# Side-chain swaps in a minibinder against a Nocardia DUF4440 protein

A surface that mixes small nonpolar side chains with charges of both signs poses an awkward chemical problem: a binder must cover the former without leaving the latter buried and unpaired. The site on the DUF4440 domain-containing protein from Nocardia was such a surface, with a helix carrying arginine, isoleucine, alanine and glutamate flanked by proline-containing loops.

Target sequence: MVMHASENTGNPVDGNPADPSPTEIEFLQWRALSAGDGAEFYDHATASDAVFAVPSPHASLSRRIMLNAVGEAPPIEAYQILEFHERSLGPDAHIVFYEMYQKRVGLDGIYAAISTVYIRRDNRWLMQYHQQTPLRRGSAEGVSR

Starting sequence of the 91-residue minibinder: HKFELTEEEKEVIWKALTGDEVLTDKDFEILISIFSRAAREEAKKNPEVGKVVKSLAKQAREILNSNLSPEEKTAKALKLVSRFLFYVPIQ

Modelled complex:
């Protein structure tokens, strides 16, 4: 047993253990939506000026509108994240993007393309922009001859 | 297949969803009409969704006919429209 490194496996690694990475926040999102905790999750996880580009009568929802609406969402009962990608945009900016299957209680499942931009503020990662685009199956079906 | 909204219907849905403006009685009649039409269409595809949306139409009518303030009616309609958008795909 070598004591030169003074290795103490009890020492915390760098960072605050309660300060999750963008990828960890993205995965926590789906767990929160499955538990019906979406409003609390987004209240904690989003920048004050976050924008949600999700299906709606307009191009996007403000954070306030999304927080009000998400409390009425049927919970996610099954989901599968596919083809997960992430990329640093700088020390204080990060993007994740992926495809996923999601199914809400009482509704048919859908596939969607997801993109989320994170910014770092006060040593915390926050969602700044979140986009969900339902994927169309059989995209060639609508092609005219 | 997506549920189609007219431009007037989209405008009322958006007004209700934001909660920034008080909804008029006409706005409520439009919401009730939207929910009623959607309930009939969704019942053909998914009876459980049809039941939920029919309940939204009924609740909107009850709110309209209540003695609640315009502001209280608007807050309740926000919840109904929020649920509608999760149950009925539009556009």
């Amino acid at each position: 047993m070598v004591m030169h490194a003074s290795e103490n496996t009890g020492n915390p690694v760098d960072g605050n253990p309660a300060d999750p990475s963008p990828t960890e926040i993205e995965f926590l999102q789906w767990r929160a939506l499955s538990a019906g905790d979406g409003a609390e999750f987004y209240d904690h996880a989003t920048a004050s000026d976050a924008v949600f580009a999700v299906p709606s009568p307009h191009a996007s929802l403000s954070r306030r509108i999304m927080l009000n609406a998400v409390g009425e969402a049927p919970p996610i009962e099954a989901y599968q994240i596919l083809e997960f990608h992430e990329r640093s945009l700088g020390p204080d900016a990060h993007i994740v993007f992926y495809e996923m299957y999601q199914k809400r209680v009482g509704l048919d499942g859908i596939y969607a393309a997801i993109s989320t931009v994170y910014i770092r503020r006060d040593n915390r990662w926050l969602m700044q922009y979140h986009q969900q685009t339902p994927l169309r199956r059989g995209s060639a079906e609508g092609v005219s001859r | 297949h997506k549920f189609e909204l007219t431009e007037e219907e989209k405008e009322v849905i958006w007004k209700a969803l934001t909660g920034d403006e008080v909804l008029t009685d006409k706005d409520f009649e439009i919401l009730i009409s939207i929910f009623s039409r959607a309930a009939r269409e969704e019942a053909k595809k998914n009876p459980e969704v049809g039941k939920v949306v029919k309940s939204l139409a009924k609740q909107a009518r009850e709110i309209l006919n209540s003695n609640l303030s315009p502001e209280e009616k608007t807050a309740k309609a926000l919840k109904l429209v929020s649920r509608f958008l999760f149950y009925v795909p539009i556009q």

All structures and effects were computed, not measured, with each outcome drawn from a comparison of predicted interfaces. Each variant was built on and compared with the reference, meaning the best design up to that point. Target residues are identified as such; all other residues, and all swaps, belong to the binder.

## 1. K79S

Due to K79S, in helix 4, the predicted interaction was severely undermined. Lys79 had rested against target Glu72 and formed a salt bridge with it, whereas the variant could not be placed reliably on the target. Serine is short and uncharged, so it probably could replace neither the reach nor the attraction of lysine. The starting design remained the reference.

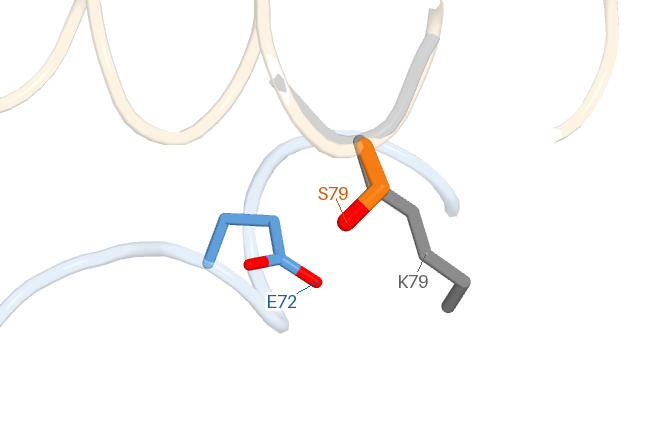
K79S beside target Glu72, with the variant laid onto the earlier pose; the old side chain is gray, the new one orange and target residues blue. Here and below, any dashes link polar atoms that lie close in one sampled model; the text follows the consensus of the predictions, so the two can differ.

## 2. D20T and I90T

For D20T with I90T, the model expected binding to fall steeply. Asp20, in a loop, had formed a salt bridge with target Arg64, and Ile90, in helix 4, had lain against target Pro57. No dependable binding arrangement emerged. Threonine removed a charge at one position and nonpolar surface at the other, and either loss could have been responsible. Both swaps were discarded.

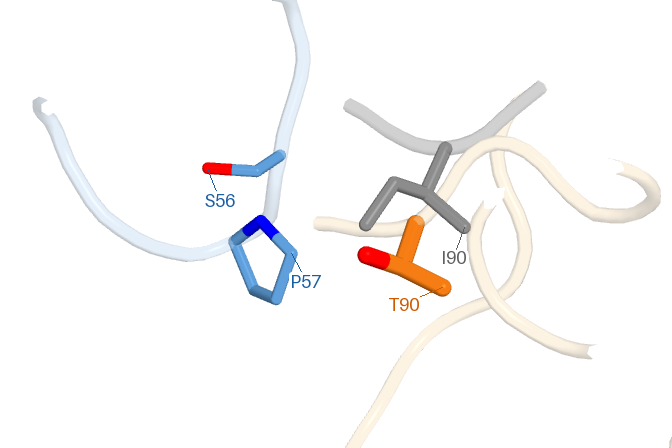
I90T with target Ser56 and Pro57.

## 3. F86W

F86W, in helix 4, was predicted to be favorable for binding. Like phenylalanine, tryptophan contacted target Ala69, Ala73, Pro74 and Arg104, but it also hydrogen-bonded to the backbone of target Ala69. The indole NH supplies a donor that phenylalanine lacks, which may have outweighed the loss of contact with target Val70 and of some packing by Ile13, Thr18 and Ser82. This variant became the reference.

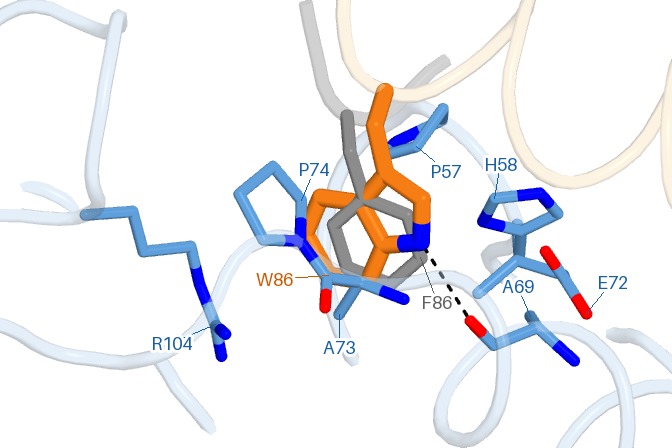
F86W among target Pro57, His58, Ala69, Glu72, Ala73, Pro74 and Arg104.

## 4. K10R

When K10R was applied in helix 1, binding was expected to persist essentially unchanged. Neither lysine nor arginine engaged the target consistently, and the positive charge was conserved, so the interface presumably experienced little difference. The reference kept Lys10.

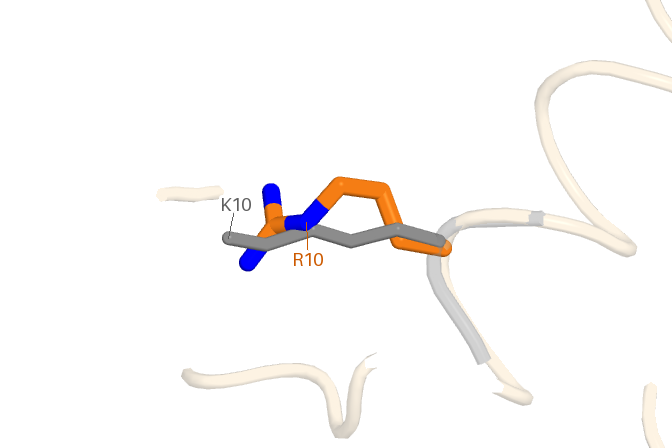
K10R, with no target residue near enough to be drawn.

## 5. P89Y

Due to P89Y, in helix 4, the modelled interaction was reinforced. Pro89 had made no lasting contact, whereas Tyr89 lay against target Ser56 and Pro57. The binder also repositioned, bringing Leu5 onto target Pro57, and Trp14 and Leu17 onto target Ile65. Aromatic rings pair well with proline, although the gain may have owed something to the wider rearrangement. Tyr89 was carried forward.

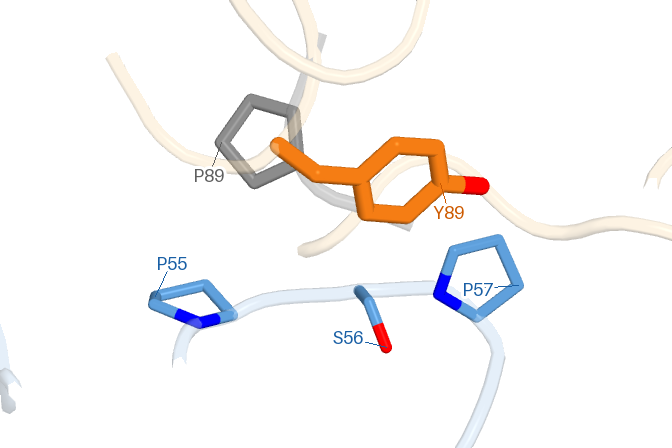
P89Y with target Pro55, Ser56 and Pro57, the old binder laid onto the new pose.

## 6. K10I and Y89N

For K10I with Y89N, binding was expected to fall. Lys10 by now rested on target His58, while its replacement only grazed target Pro57. Asn89 lost the tyrosine's hold on target Ser56 and Pro57. The binder moved, giving up the packing recently gained by Leu5, Trp14 and Leu17, although Ile90 reached target Pro57. Loss of the ring was a plausible cause, but the swaps were not separated. Neither was kept.

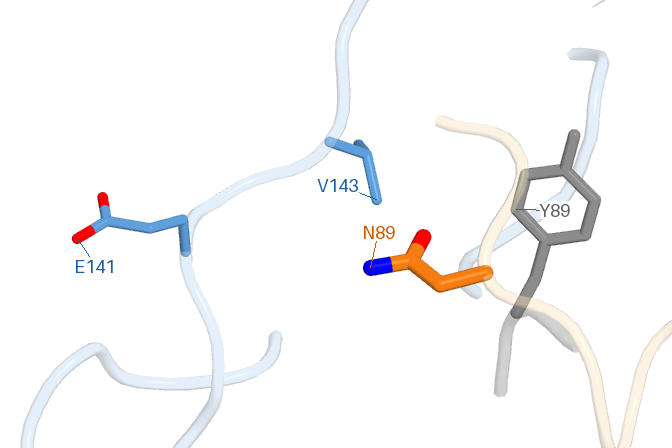
Y89N with target Glu141 and Val143, the old binder laid onto the new pose.

## 7. K2Y

K2Y, in the N-terminal loop, was computed to favor binding. Lys2 had hydrogen-bonded to the backbone of target Ser56; Tyr2 instead settled against target Pro55. Elsewhere, Thr18, Ser82 and Trp86 gained contact with target Ile65, Ala69 and Glu72, respectively. Covering a proline may have been worth more than a hydrogen bond for which water competes. The swap entered the reference.

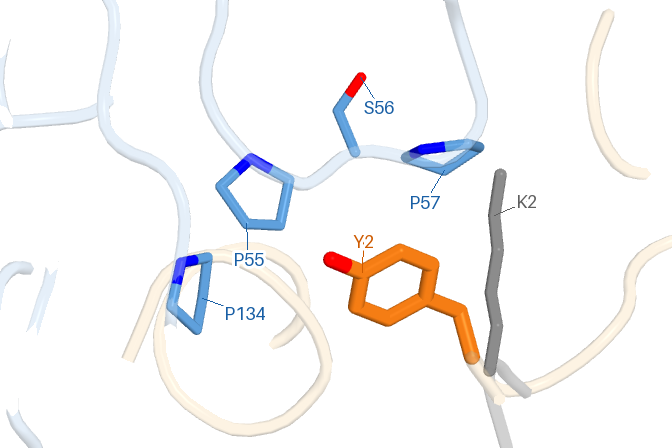
K2Y with target Pro55, Ser56, Pro57 and Pro134.

## 8. K54L

With K54L applied in helix 3, predicted binding stayed about level. Neither side chain maintained contact with the target. Elsewhere, Tyr89 reached target Pro55, Gln91 lost its packing against target Leu107, and Lys45 approached the like charge of target Arg137, with no evident net effect. The swap was not retained.

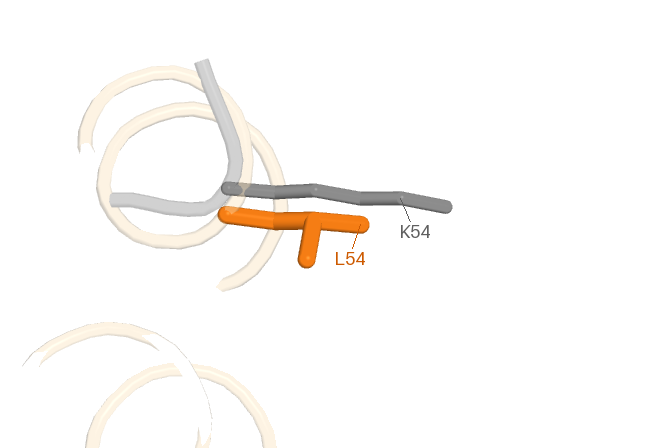
K54L, with no target residue within drawing range.

## 9. Y89R

Due to Y89R, the computed interaction was greatly weakened. Arginine found no stable partner where tyrosine had covered target Ser56 and Pro57. The binder changed position, and Tyr2, Leu5 and Trp14 parted from target Pro55, Pro57 and Ile65, respectively. Together with the proline and asparagine results, this suggested that the ring at position 89 helped seat the whole binder. Tyr89 stayed.

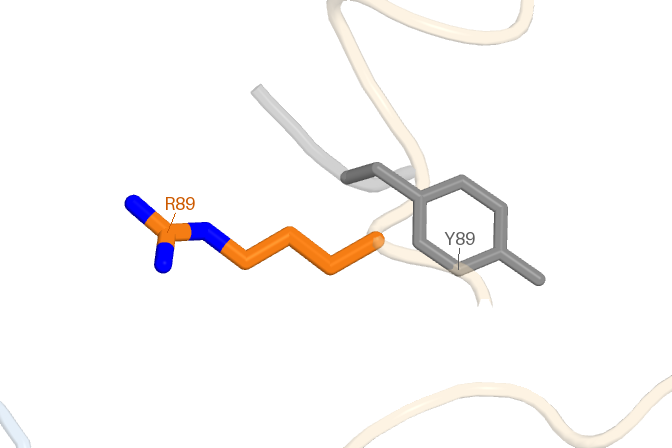
Y89R, the old binder laid onto the new pose, with no target residue close enough to show.

## 10. S82L and R83K

For S82L with R83K, both in helix 4, the model expected binding to rise. Leu82 kept the serine's contacts with target Ala69 and Glu72 and extended to target Asn68. Lys83 still touched target Glu72, but without the salt bridge that Arg83 had made in the reference.

Elsewhere, Lys10 and Ile13 engaged target His58 and Asn46 hydrogen-bonded to target Asp108, while Leu17, Thr18 and Leu78 lost some contacts with the target helix. Fuller coverage of that helix by leucine was a reasonable explanation, although neither swap was tested alone. Both were carried forward.

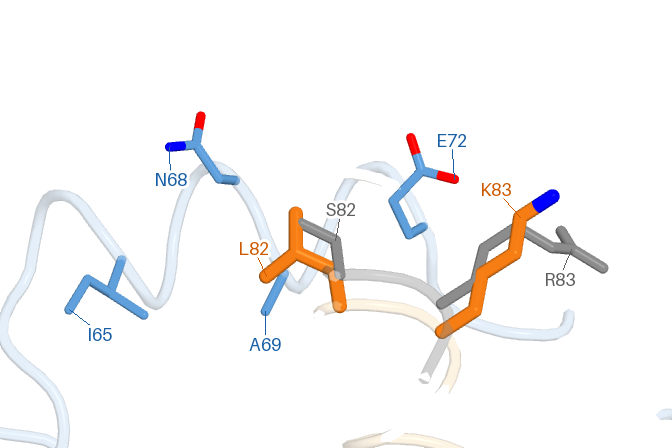
S82L and R83K with target Ile65, Asn68, Ala69 and Glu72.

## 11. L17S

L17S, in helix 1, was predicted to be highly unfavorable for binding. Leucine had nestled against target Ile65, which serine scarcely reached. A small polar group probably left this hydrophobic side chain poorly covered, and new contacts from Trp86 to target Met66 and Val70 did not compensate. Leu17 was retained.

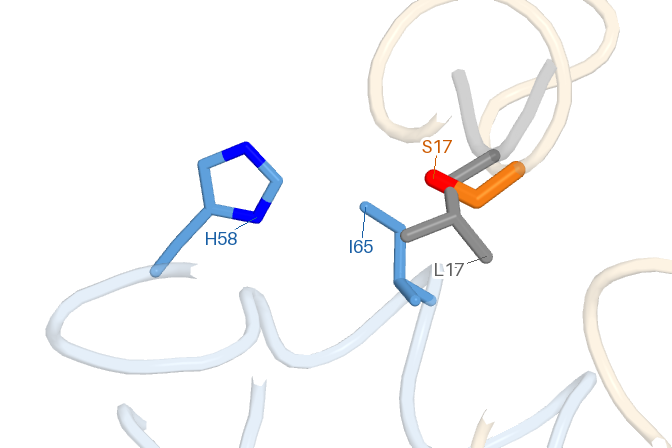
L17S with target His58 and Ile65.

## 12. Y87L and Q91P

When Y87L and Q91P were applied, the hold on the target was expected to weaken sharply. Tyr87, in helix 4, had spanned target Pro74 and Leu107, whereas leucine only brushed the latter. At the C-terminus, Pro91 replaced the glancing contacts of glutamine with packing against target Pro55 and Ile110 and a backbone hydrogen bond to target Arg104.

Meanwhile, Asn46 lost its bond to target Asp108, and Lys79 and Lys83 left target Glu72. Either the missing ring or the backbone constraint of proline could have caused the decline. The reference was unchanged.

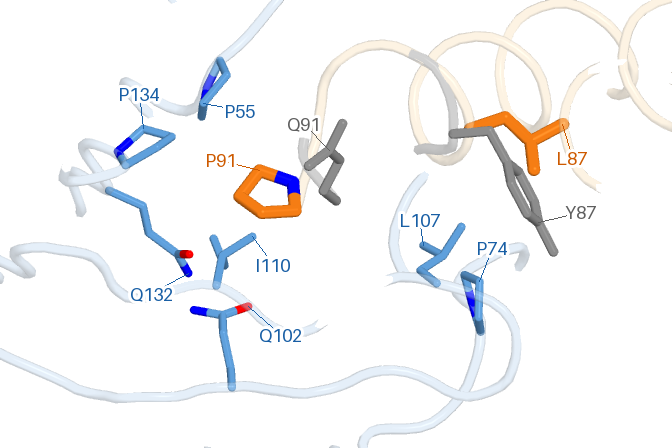
Q91P and Y87L with target Pro55, Pro74, Gln102, Leu107, Ile110, Gln132 and Pro134.

## 13. E48K

E48K, in helix 3, left the predicted interaction largely undisturbed. Glu48 had no regular partner, and lysine only skimmed target Gly106. Even a charge reversal apparently mattered little at this peripheral position. The swap was not adopted.

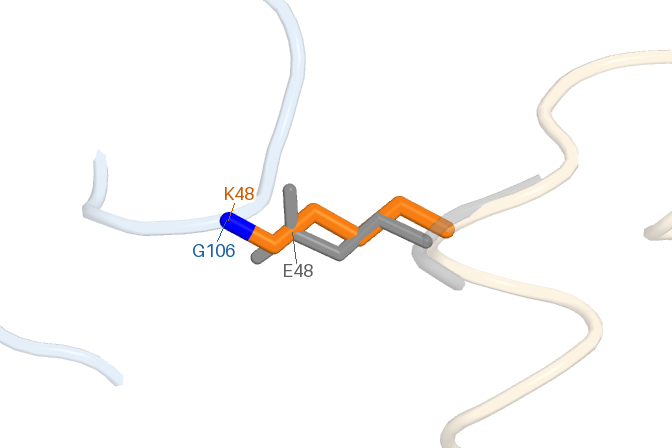
E48K near target Gly106.

## 14. I13Y

For I13Y, in helix 1, the model expected binding to hold. Ile13 had leaned on target His58, while tyrosine met target Pro57 instead, and the contact made by Leu85 moved from target Pro57 to target Ser56. The added ring seemed to redistribute packing along the loop without improving it. The reference kept Ile13.

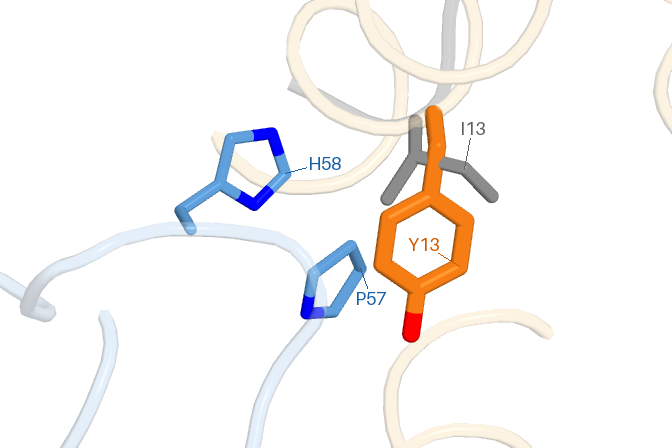
I13Y with target Pro57 and His58.

## 15. N46D

N46D, in a loop, was unfavorable for modelled binding. Asn46 had hydrogen-bonded to target Asp108, and the swap put a negative charge beside that carboxylate. Because asparagine and aspartate are nearly the same size, repulsion and the loss of an amide donor were likelier causes than poor fit. Asn46 was kept.

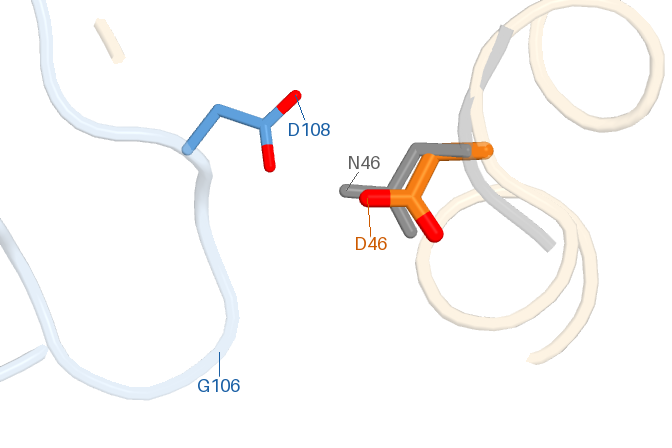
N46D with target Gly106 and Asp108.

## 16. E48T

When E48T was applied, binding was predicted to remain much as before. Unlike glutamate, threonine sat against target Gly106, but the hydrogen bond from Asn46 to target Asp108 disappeared. The two changes may have cancelled, or both may have been minor. Glu48 remained in the reference.

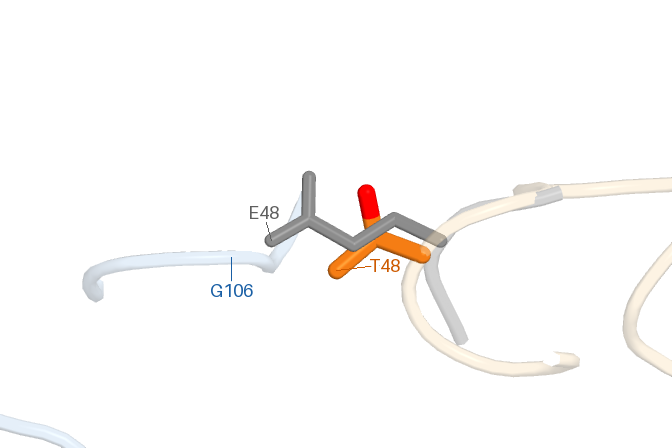
E48T near target Gly106.

## 17. L78Y

Due to L78Y, in helix 4, the predicted interaction was strongly undermined. Leu78 had made only marginal contact with target Asn68, whereas tyrosine both pressed against it and hydrogen-bonded to it, and Trp86 reached target Met66. These gains did not explain the result. However, the salt bridge from Asp20 to target Arg64 was lost, perhaps because the larger side chain disturbed the fit along the helix. The swap was dropped.

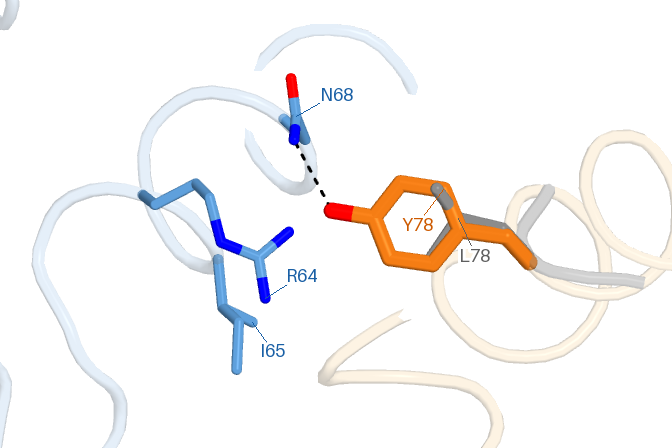
L78Y with target Arg64, Ile65 and Asn68.

## 18. K79F

For K79F, the model expected a large fall in binding. Phenylalanine lay against target Glu72 as lysine had, but Lys83 lost its contact there. Since both a small polar and a large nonpolar replacement fared badly, positive charge at position 79 probably mattered, even though Lys79 showed no salt bridge in this reference. Lys79 was retained.

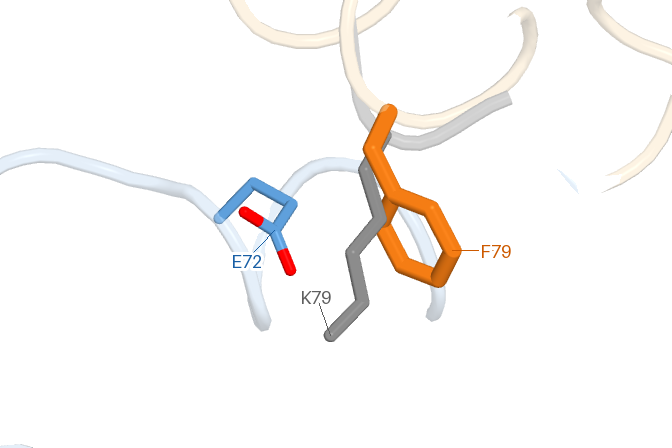
K79F beside target Glu72.

## The final design

The best design overall was variant 10, which carried K2Y, S82L, R83K, F86W and P89Y. It was predicted to bind far better than the starting design, and its interface was modelled with confidence.

Final sequence: HYFELTEEEKEVIWKALTGDEVLTDKDFEILISIFSRAAREEAKKNPEVGKVVKSLAKQAREILNSNLSPEEKTAKALKLVLKFLWYVYIQ

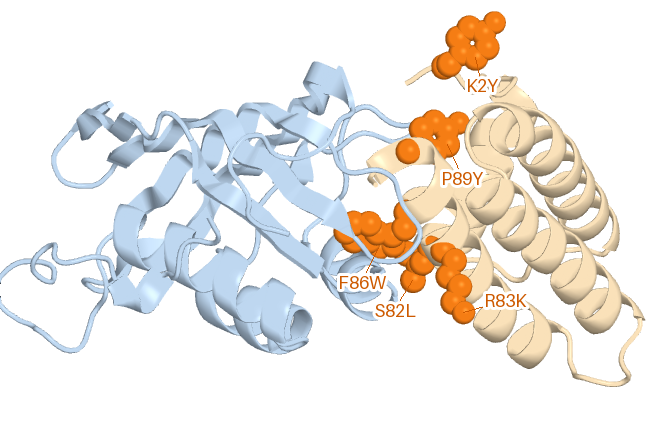
The final complex, with the target pale blue, the binder pale orange and side chains that differ from the start as orange spheres.

## What the target asks of a binder

The predictions favored aromatic side chains on helix 4 facing the target's prolines: Trp86 at target Pro74, with a hydrogen bond to the backbone of target Ala69, and Tyr89 along target Pro55 to Pro57. Tyr87, across target Pro74 and Leu107, and Leu82, on the target helix, also appeared useful, although each was tested only in a paired swap. Tyr2 helped when introduced, but its contact with target Pro55 was not evident in the final interface. On helix 1, the predictions favored hydrophobic Leu17 against target Ile65, alongside Trp14, which was never varied.

Around this packing, the preferred designs matched the target's charges, with lysine at position 79 beside target Glu72, a neutral amide at position 46 beside target Asp108 and, on less direct evidence, Asp20 opposite target Arg64. Single swaps at positions 10, 13, 48 and 54 made little difference. The predictions disfavored removing the ring at position 89 or the charge at 79, making 17 small and polar, placing an acid at 46, and enlarging 78 to tyrosine, even though that added a hydrogen bond.